Side-chain swaps in a nanobody against isoleucyl-tRNA synthetase

The site on isoleucyl-tRNA synthetase considered here mixes acidic side chains with hydrophobic ones and stretches of loop backbone. A binder has to cover the nonpolar groups while compensating the charged and polar groups for the water they lose. All structures and binding outcomes described here are computed, not measured.

Target sequence: MSVVYVLERYAEDHNSIVAIFKYAPDVEDILNVTHLTDIDKIKDLIRNDNAHIGDSLWSLTEWTLW

Starting nanobody (VHH): EVQLVESGGGVVQPGGSLRLSCAASGFTISDYSMYWYRQAAGIERELIAAILIGSIEAYVDSVKGRFTISRDNSENTMYLQMNSLRAEDTGLYYCARRGGEVLDGLIVRNSPYSWGQGTLVTVSS

In silico complex, binder last:
């Protein structure tokens, strides 16, 4: 089995998977796959596994693949 | 072959300004996201600013409003304009391009390309 890290954006009436990483992403990884511009809020997302950034809730979760 | 060379560091008083340069060769700077890091003594290297494809800028709060990242595609050079410098800005400053790629629909962690020597910024009274 293996694990992946799933970045999701929760907007208004739907969720979207923004990216899936083979390893735990760092700030630069998240910058490159999003339009986010606040490095400190991305750090908060990584540290807390979620953060409100702009108008959305973002989450970063570990999924197990069988 | 890819090379990045930092320059423009020096000694300045608090409140002063410096412009750092990152001269790139072996690749076209506008095709990549580019990054500035700094490293103070006893602290791990910290990402402080990025200029993304499409020229979208990102910053940490501690430099936002004081530092401006930019690039000049005709000179293949990235800059960091540092204004209102503070003692806590003292450190070695490095530029980087990240390597790595998407593999099988998964994003593979990438690291900055090899680190250069950096350029030293000292802010002292």
């Amino acid at each position: 089995m293996s694990v992946v890290y799933v970045l999701e954006r929760y907007a208004e009436d739907h969720n979207s998977i923004v990216a899936i990483f083979k390893y735990a992403p760092d700030v630069e990884d998240i910058l490159n796959v999003t339009h986010l511009t606040d490095i400190d809020k991305i750090k908060d997302l990584i540290r807390n596994d979620n953060a409100h950034i702009g108008d959305s809730l973002w989450s970063l979760t570990e999924w197990t693949l069988w | 072959e890819v090379q990045l060379v930092e320059s423009g560091g020096g000694v300045v008083q608090p409140g002063g300004s410096l412009r750092l340069s990152c001269a790139a060769s072996g690749f076209t700077i506008s095709d990549y996201s580019m990054y500035w890091y700094r490293q103070a003594a006893g602290i791990e290297r910290e990402l402080i600013a990025a200029i993304l494809i499409g020229s979208i800028e990102a910053y940490v709060d501690s430099v936002k409003g004081r530092f401006t990242i930019s690039r000049d595609n005709s000179e293949n050079t990235m800059y960091l304009q540092m204004n209102s410098l503070r003692a806590e800005d003292t450190g070695l400053y490095y530029c980087a391009r990240r390597g790595g790629e998407v593999l099988d629909g998964l994003i593979v962690r990438n690291s900055p390309y090899s680190w250069g020597q950096g350029t030293l910024v000292t802010v002292s009274s």

Residues are numbered sequentially along each chain, not by an antibody scheme. In the starting model, the binder's Ser33 and Tyr35 hydrogen-bond to target Asn32, and its Tyr37 to target Glu28. In CDR2, Tyr59 pairs backbone to backbone with target Thr37 and Ile39, and in CDR3, Ile107 does the same with target Ile20 and Lys22. The binder's Arg98 and Arg109 form salt bridges to the target. Each mutant is compared with the working design, the best sequence up to that point.

The predicted binding call for A58E/I107V is a large loss. Binder Ala58 rests against target Thr37 and Ile39, and binder Ile107 against target Phe21 and Val33, but the mutant cannot be placed reliably on the target. A carboxylate may fit poorly where a methyl group meets Ile39, although this pair does not separate the two swaps.

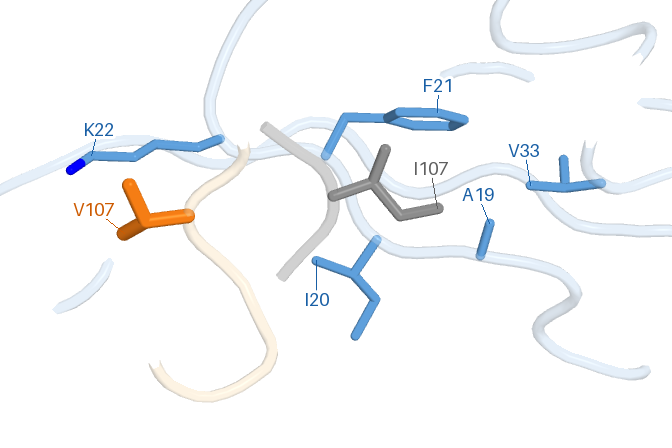
I107V laid onto the earlier design's pose near target Ile20, Phe21, Lys22 and Val33, with the old side chain gray, the new one orange and target residues blue. Only one of the repeated predictions is pictured each time, with dashes for its possible hydrogen bonds; the text follows the consensus of the predictions, so the two can differ.

The model says R109P leaves the interface about as strong as before. In CDR3, Arg109 lies against target Tyr23, hydrogen-bonds to the Ala24 backbone and pairs with Asp26. Proline instead contacts target Phe21, Tyr23, Pro25 and Asp29, while binder Val108 gains contact with Tyr23. The added packing plausibly offsets the lost polar bonds. The starting sequence remains the working design.

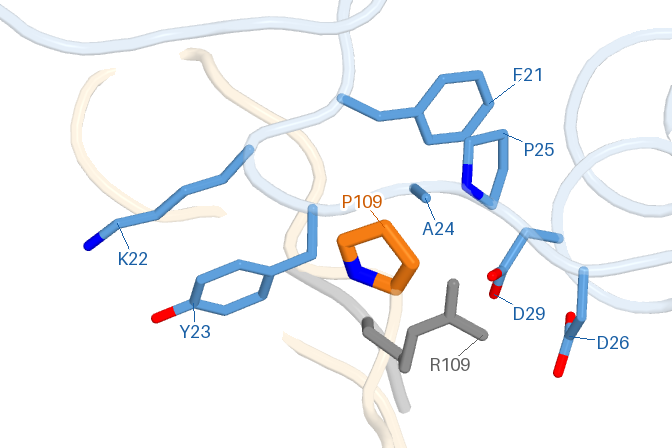
R109P beside target Phe21, Tyr23, Ala24, Pro25, Asp26 and Asp29.

With I56N introduced, the predicted affinity rises. This CDR2 position only grazes the target, at His35 and Thr37 before the swap and at His35 after it. Elsewhere, binder Tyr113 gains a hydrogen bond to target Asp26 and contact with Glu28. A polar residue may suit the rim of the interface, though the local contacts explain little. I56N is carried forward.

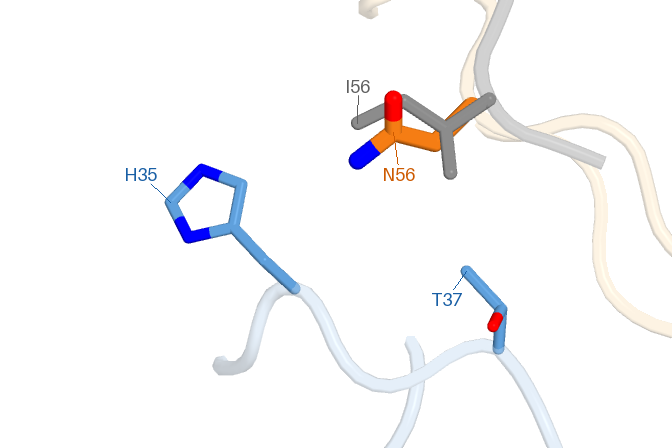
I56N beside target His35 and Thr37.

Mutant G100Q/I107V behaves in the model as an improved binder. In CDR3, Gly100 has no lasting target contact, whereas glutamine hydrogen-bonds to the backbone of target Asp29 and lies against Asn32. Binder Val107 keeps the backbone pairing and the contact with target Phe21, exchanging Val33 for Tyr23. The binder's Arg109 and Tyr113 lose their bonds to target Asp26. The glutamine's reach could explain the gain, but neither swap is tested alone. Both join the working design.

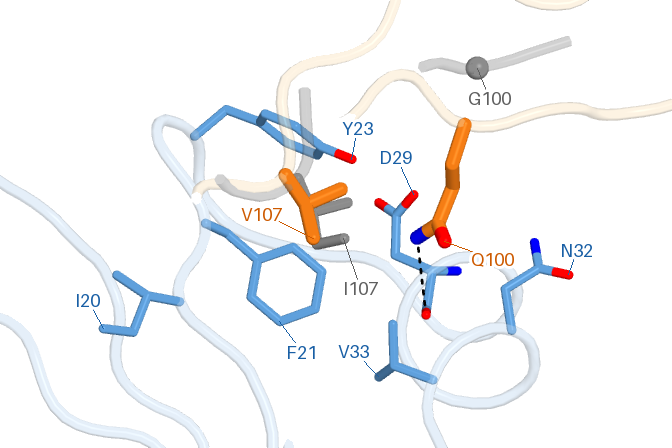
G100Q/I107V among target Ile20, Phe21, Tyr23, Asp29, Asn32 and Val33.

With N56D/L106K, the binder is expected to bind less tightly. Its Asp56 gains a hydrogen bond to target His35. In CDR3, the packing of Leu106 against target Ile20 and Lys22 gives way to hydrogen bonds from Lys106 to the Ile17 and Ile20 backbones, and binder Val107 loses its hold on Ile20 and Phe21. The new bonds may not repay this disturbance along the target's strand, and extra negative charge near an acidic target could also contribute.

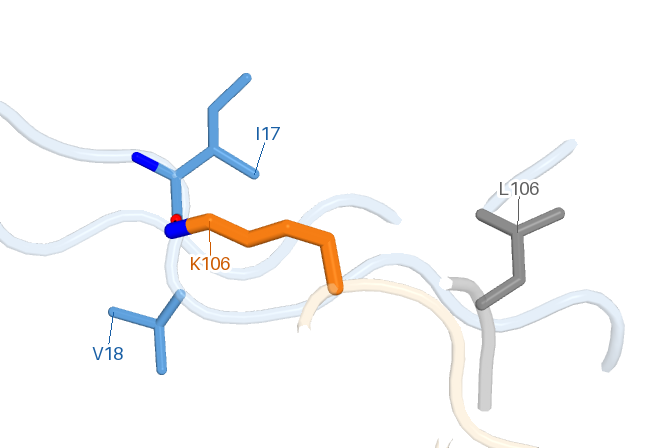
L106K near target Ile17 and Val18, with the old binder laid onto the new pose.

The computed call for Q100R is a loss of binding. Binder Gln100 engages target Asp29 and Asn32, while arginine finds no stable partner, and binder Val107 loses contact with target Tyr23. A positive charge near acidic residues apparently helps little unless the side chain can settle against them.

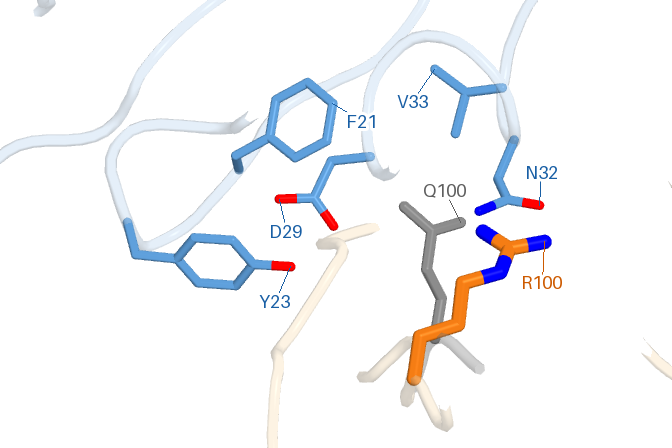
Q100R with target Phe21, Tyr23, Asp29, Asn32 and Val33.

According to the model, Y59N greatly weakens the interface. Asparagine retains the backbone hydrogen bonds that binder Tyr59 makes to target Thr37 and Ile39, so the contacts do not explain the loss. The aromatic ring may support this segment within the nanobody itself.

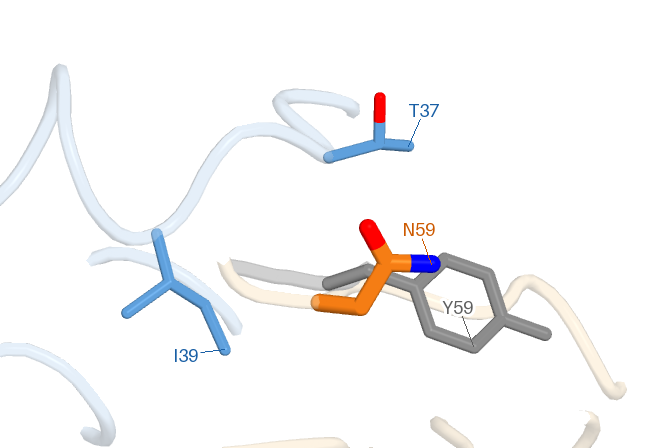
Y59N beside target Thr37 and Ile39.

With V108A introduced, the computed affinity holds roughly steady. Binder Val108 leans on target Lys22, whereas alanine only brushes Lys22 and Tyr23, so bulk here seems dispensable. Binder Gln100 also loses its contacts with target Asp29 and Asn32, which cautions against giving those contacts too much weight. The working design keeps valine.

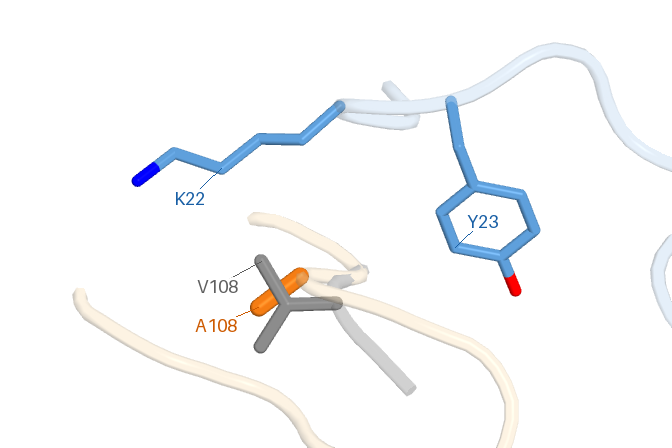
V108A beside target Lys22 and Tyr23.

Mutant R98Q is modelled as a severely compromised binder. In the working design, Arg98 of CDR3 forms salt bridges with target Asp26, Glu28 and Asp29, whereas glutamine merely rests against Asn32. The binder's Gln100 and Val107 also lose some packing. A neutral amide probably cannot replace a guanidinium group facing clustered carboxylates.

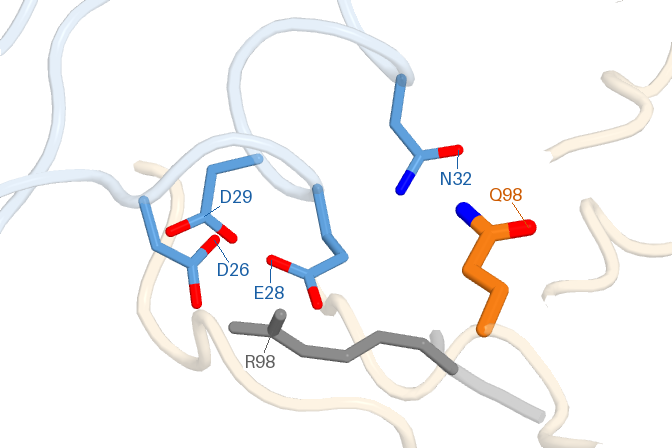
R98Q with target Asp26, Glu28, Asp29 and Asn32.

With Y35E/L106G, binding is expected to be far weaker. In CDR1, Tyr35 lies against target Glu28 and hydrogen-bonds to Asn32, while binder Leu106 covers target Ile20 and Lys22. The mutant yields no trustworthy complex. Glutamate would put like charge beside Glu28 and glycine would remove nonpolar packing, so either swap could be responsible.

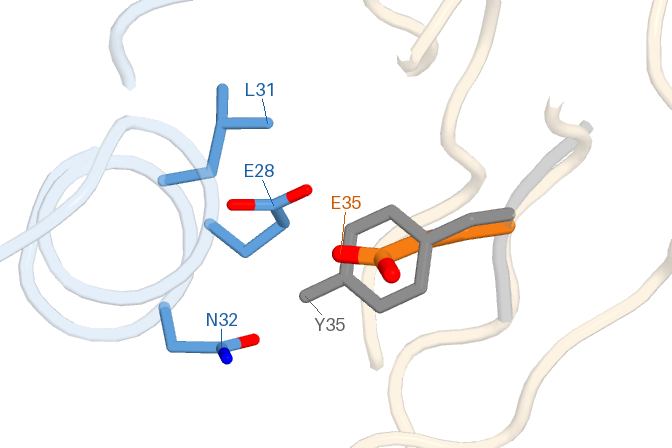
Y35E with target Glu28, Leu31 and Asn32.

For Y35A, the predicted binding call is a large loss. Alanine lacks both the ring that meets target Glu28 and the hydroxyl available to Asn32, and the model again finds no dependable placement. Since no charge is added, the result suggests that the tyrosine itself matters.

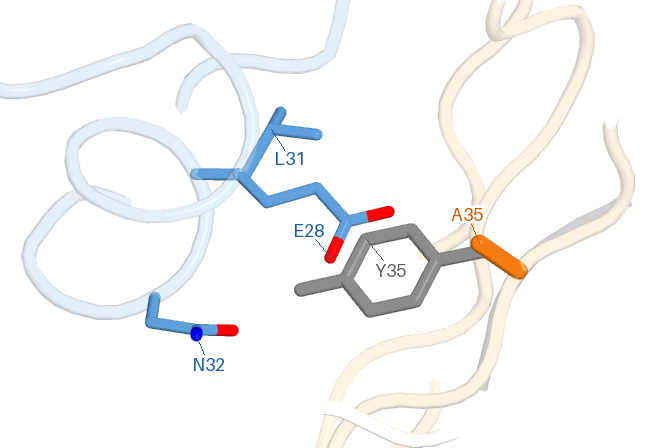
Y35A with target Glu28, Leu31 and Asn32.

The model says N56Q leaves the strength of the interface essentially unchanged. Binder Asn56 only skims target His35, while the longer glutamine hydrogen-bonds to the His35 and Leu36 backbones and contacts His35 and Thr37. At the rim, such bonds may simply replace bonds to water. Asparagine stays in the working design.

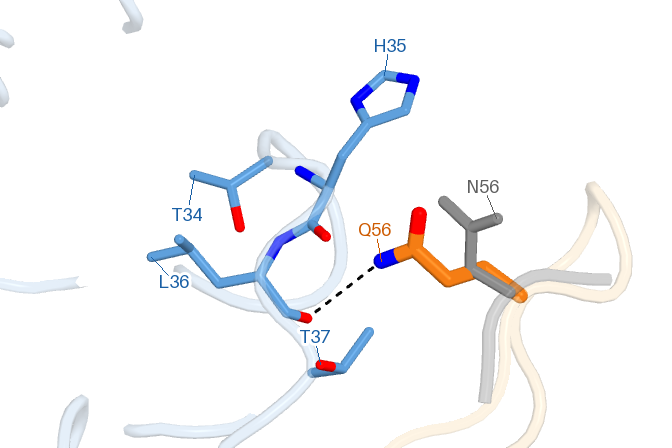
N56Q beside target Thr34, His35, Leu36 and Thr37.

With E57G/Y59E introduced, the predicted affinity falls sharply. Beforehand, binder Glu57 makes only glancing contact with target Thr37, and binder Tyr59 pairs with the Thr37 and Ile39 backbones. Afterwards, no binding geometry is convincing. Losing the ring would fit the Y59N result, though a flexible glycine could also loosen CDR2.

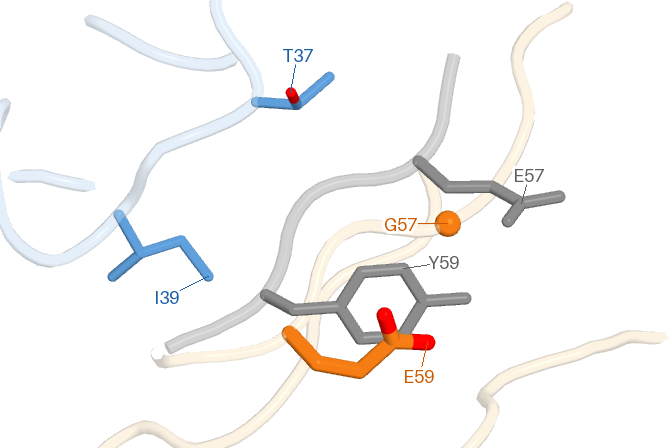
E57G/Y59E with target Thr37 and Ile39.

Mutant Y59Q behaves as a weaker binder in the prediction. The backbone bonds to target Thr37 and Ile39 survive, while the binder's Arg98 and Val107 lose packing against target Glu28 and Tyr23, respectively. As with asparagine, preserving the main-chain pairing seems insufficient without the tyrosine side chain.

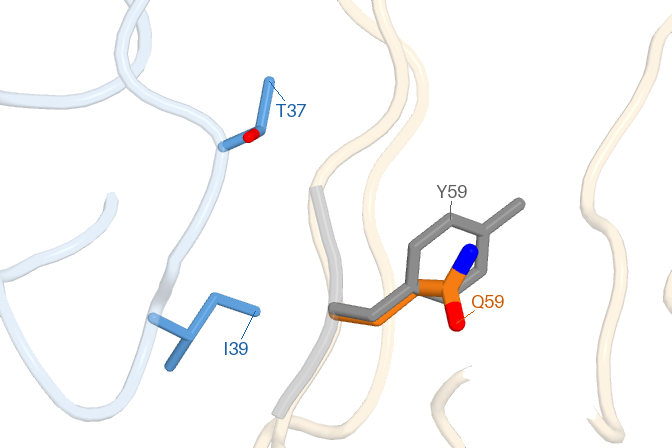
Y59Q beside target Thr37 and Ile39.

With N110R, the binder is expected to bind more tightly. Asn110 of CDR3 has no consistent target contact, but arginine lies against target Tyr23, hydrogen-bonds to the Ala24 backbone and forms salt bridges with Asp26 and Asp29. A further cation that reaches the acidic cluster appears to outweigh two losses, the packing of binder Arg98 against target Glu28 and the bond from binder Gln100 to the Asp29 backbone. N110R enters the working design.

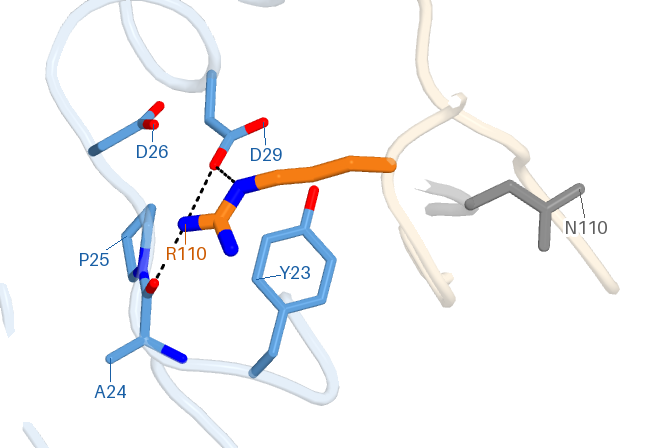
N110R beside target Tyr23, Ala24, Pro25, Asp26 and Asp29.

The computed binding call for I53T/R98N is a loss. Position 53 in CDR2 makes no sustained target contact with either side chain. Binder Asn98 gives up the arginine's salt bridges to target Asp26 and Asp29 and scarcely reaches Asn32, and binder Arg110 loses its bond to target Ala24. The missing charge is the likelier cause given R98Q, although an effect of I53T is not excluded.

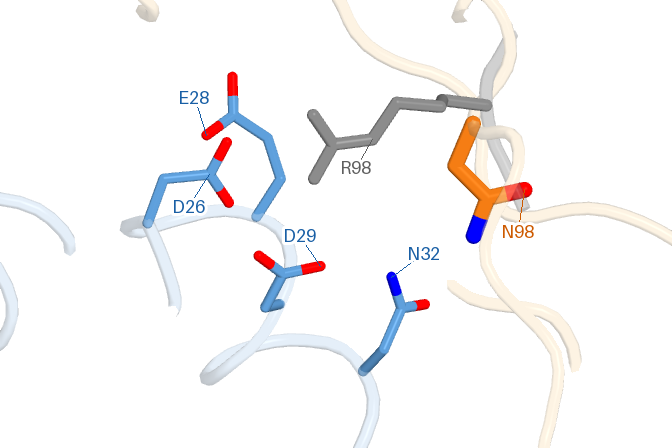
R98N with target Asp26, Glu28, Asp29 and Asn32.

In the model, Y59L weakens the interface. The backbone pairing with target Thr37 and Ile39 dwindles to slight contact, and the binder's Ala58 and Val60 lose packing against target Leu31 and Asp40, respectively. Binder Gln100 regains its bond to the target Asp29 backbone. Hydrophobic bulk, like the amides, seems unable to supply the support that tyrosine gives.

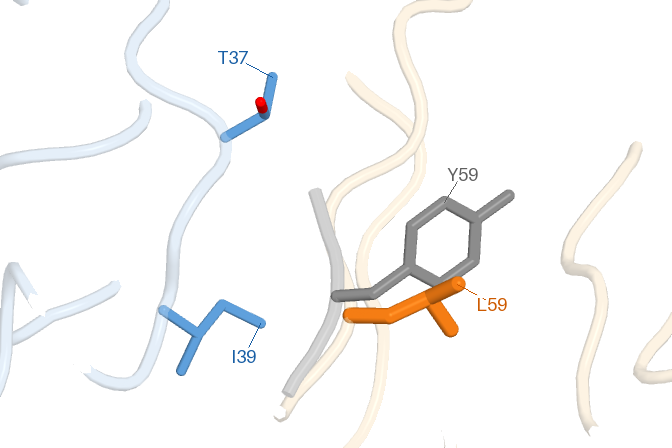
Y59L beside target Thr37 and Ile39.

With Q100R/V108F introduced, the modelled affinity drops steeply. Binder Arg100 again finds no stable partner, forfeiting the glutamine's contacts with target Asp29 and Asn32, while binder Phe108 meets target Lys22 as valine does. Q100R alone is unfavorable in an earlier background, but the contacts do not explain the larger loss here.

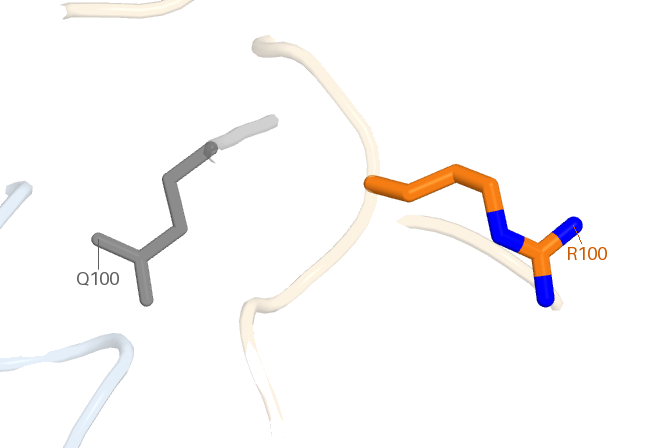
Q100R, with the old binder laid onto the new pose.

The best design overall is I56N/G100Q/I107V/N110R. It is predicted to bind far better than the starting nanobody, with moderate confidence in the modelled interface.

Final sequence: EVQLVESGGGVVQPGGSLRLSCAASGFTISDYSMYWYRQAAGIERELIAAILIGSNEAYVDSVKGRFTISRDNSENTMYLQMNSLRAEDTGLYYCARRGQEVLDGLVVRRSPYSWGQGTLVTVSS

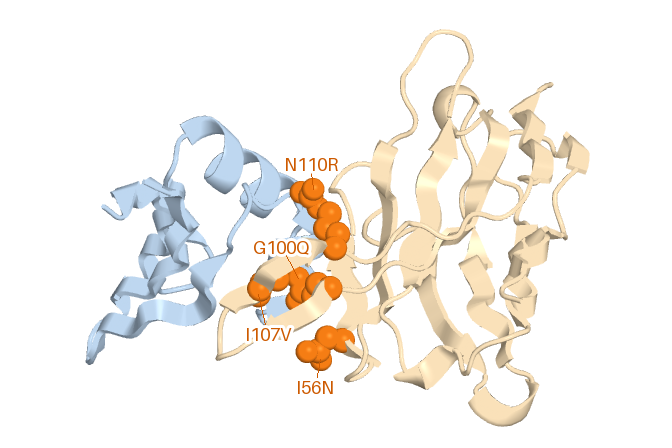
The whole final complex, with the target pale blue, the binder pale orange and the side chains that differ from the start as orange spheres.

Against this target, the predictions favor arginines at binder positions 98 and 110, facing target Asp26 and Asp29, and tyrosine at 35, against target Glu28 and Asn32. They also favor backbone pairing in two places. One is at target Thr37 and Ile39, where binder position 59 does best as tyrosine. The other is at target Ile20 and Lys22, where the best design places nonpolar Leu106 and Val107. Neutral amides suit binder positions 56 and 100, while alanine at 108 and proline at 109 are tolerated in the backgrounds tested. The predictions disfavor replacing Tyr35 or Tyr59, neutralizing Arg98, or putting arginine at 100, where it finds no partner. On the weaker evidence of paired swaps, they also disfavor glutamate at binder position 58 and lysine or glycine at 106.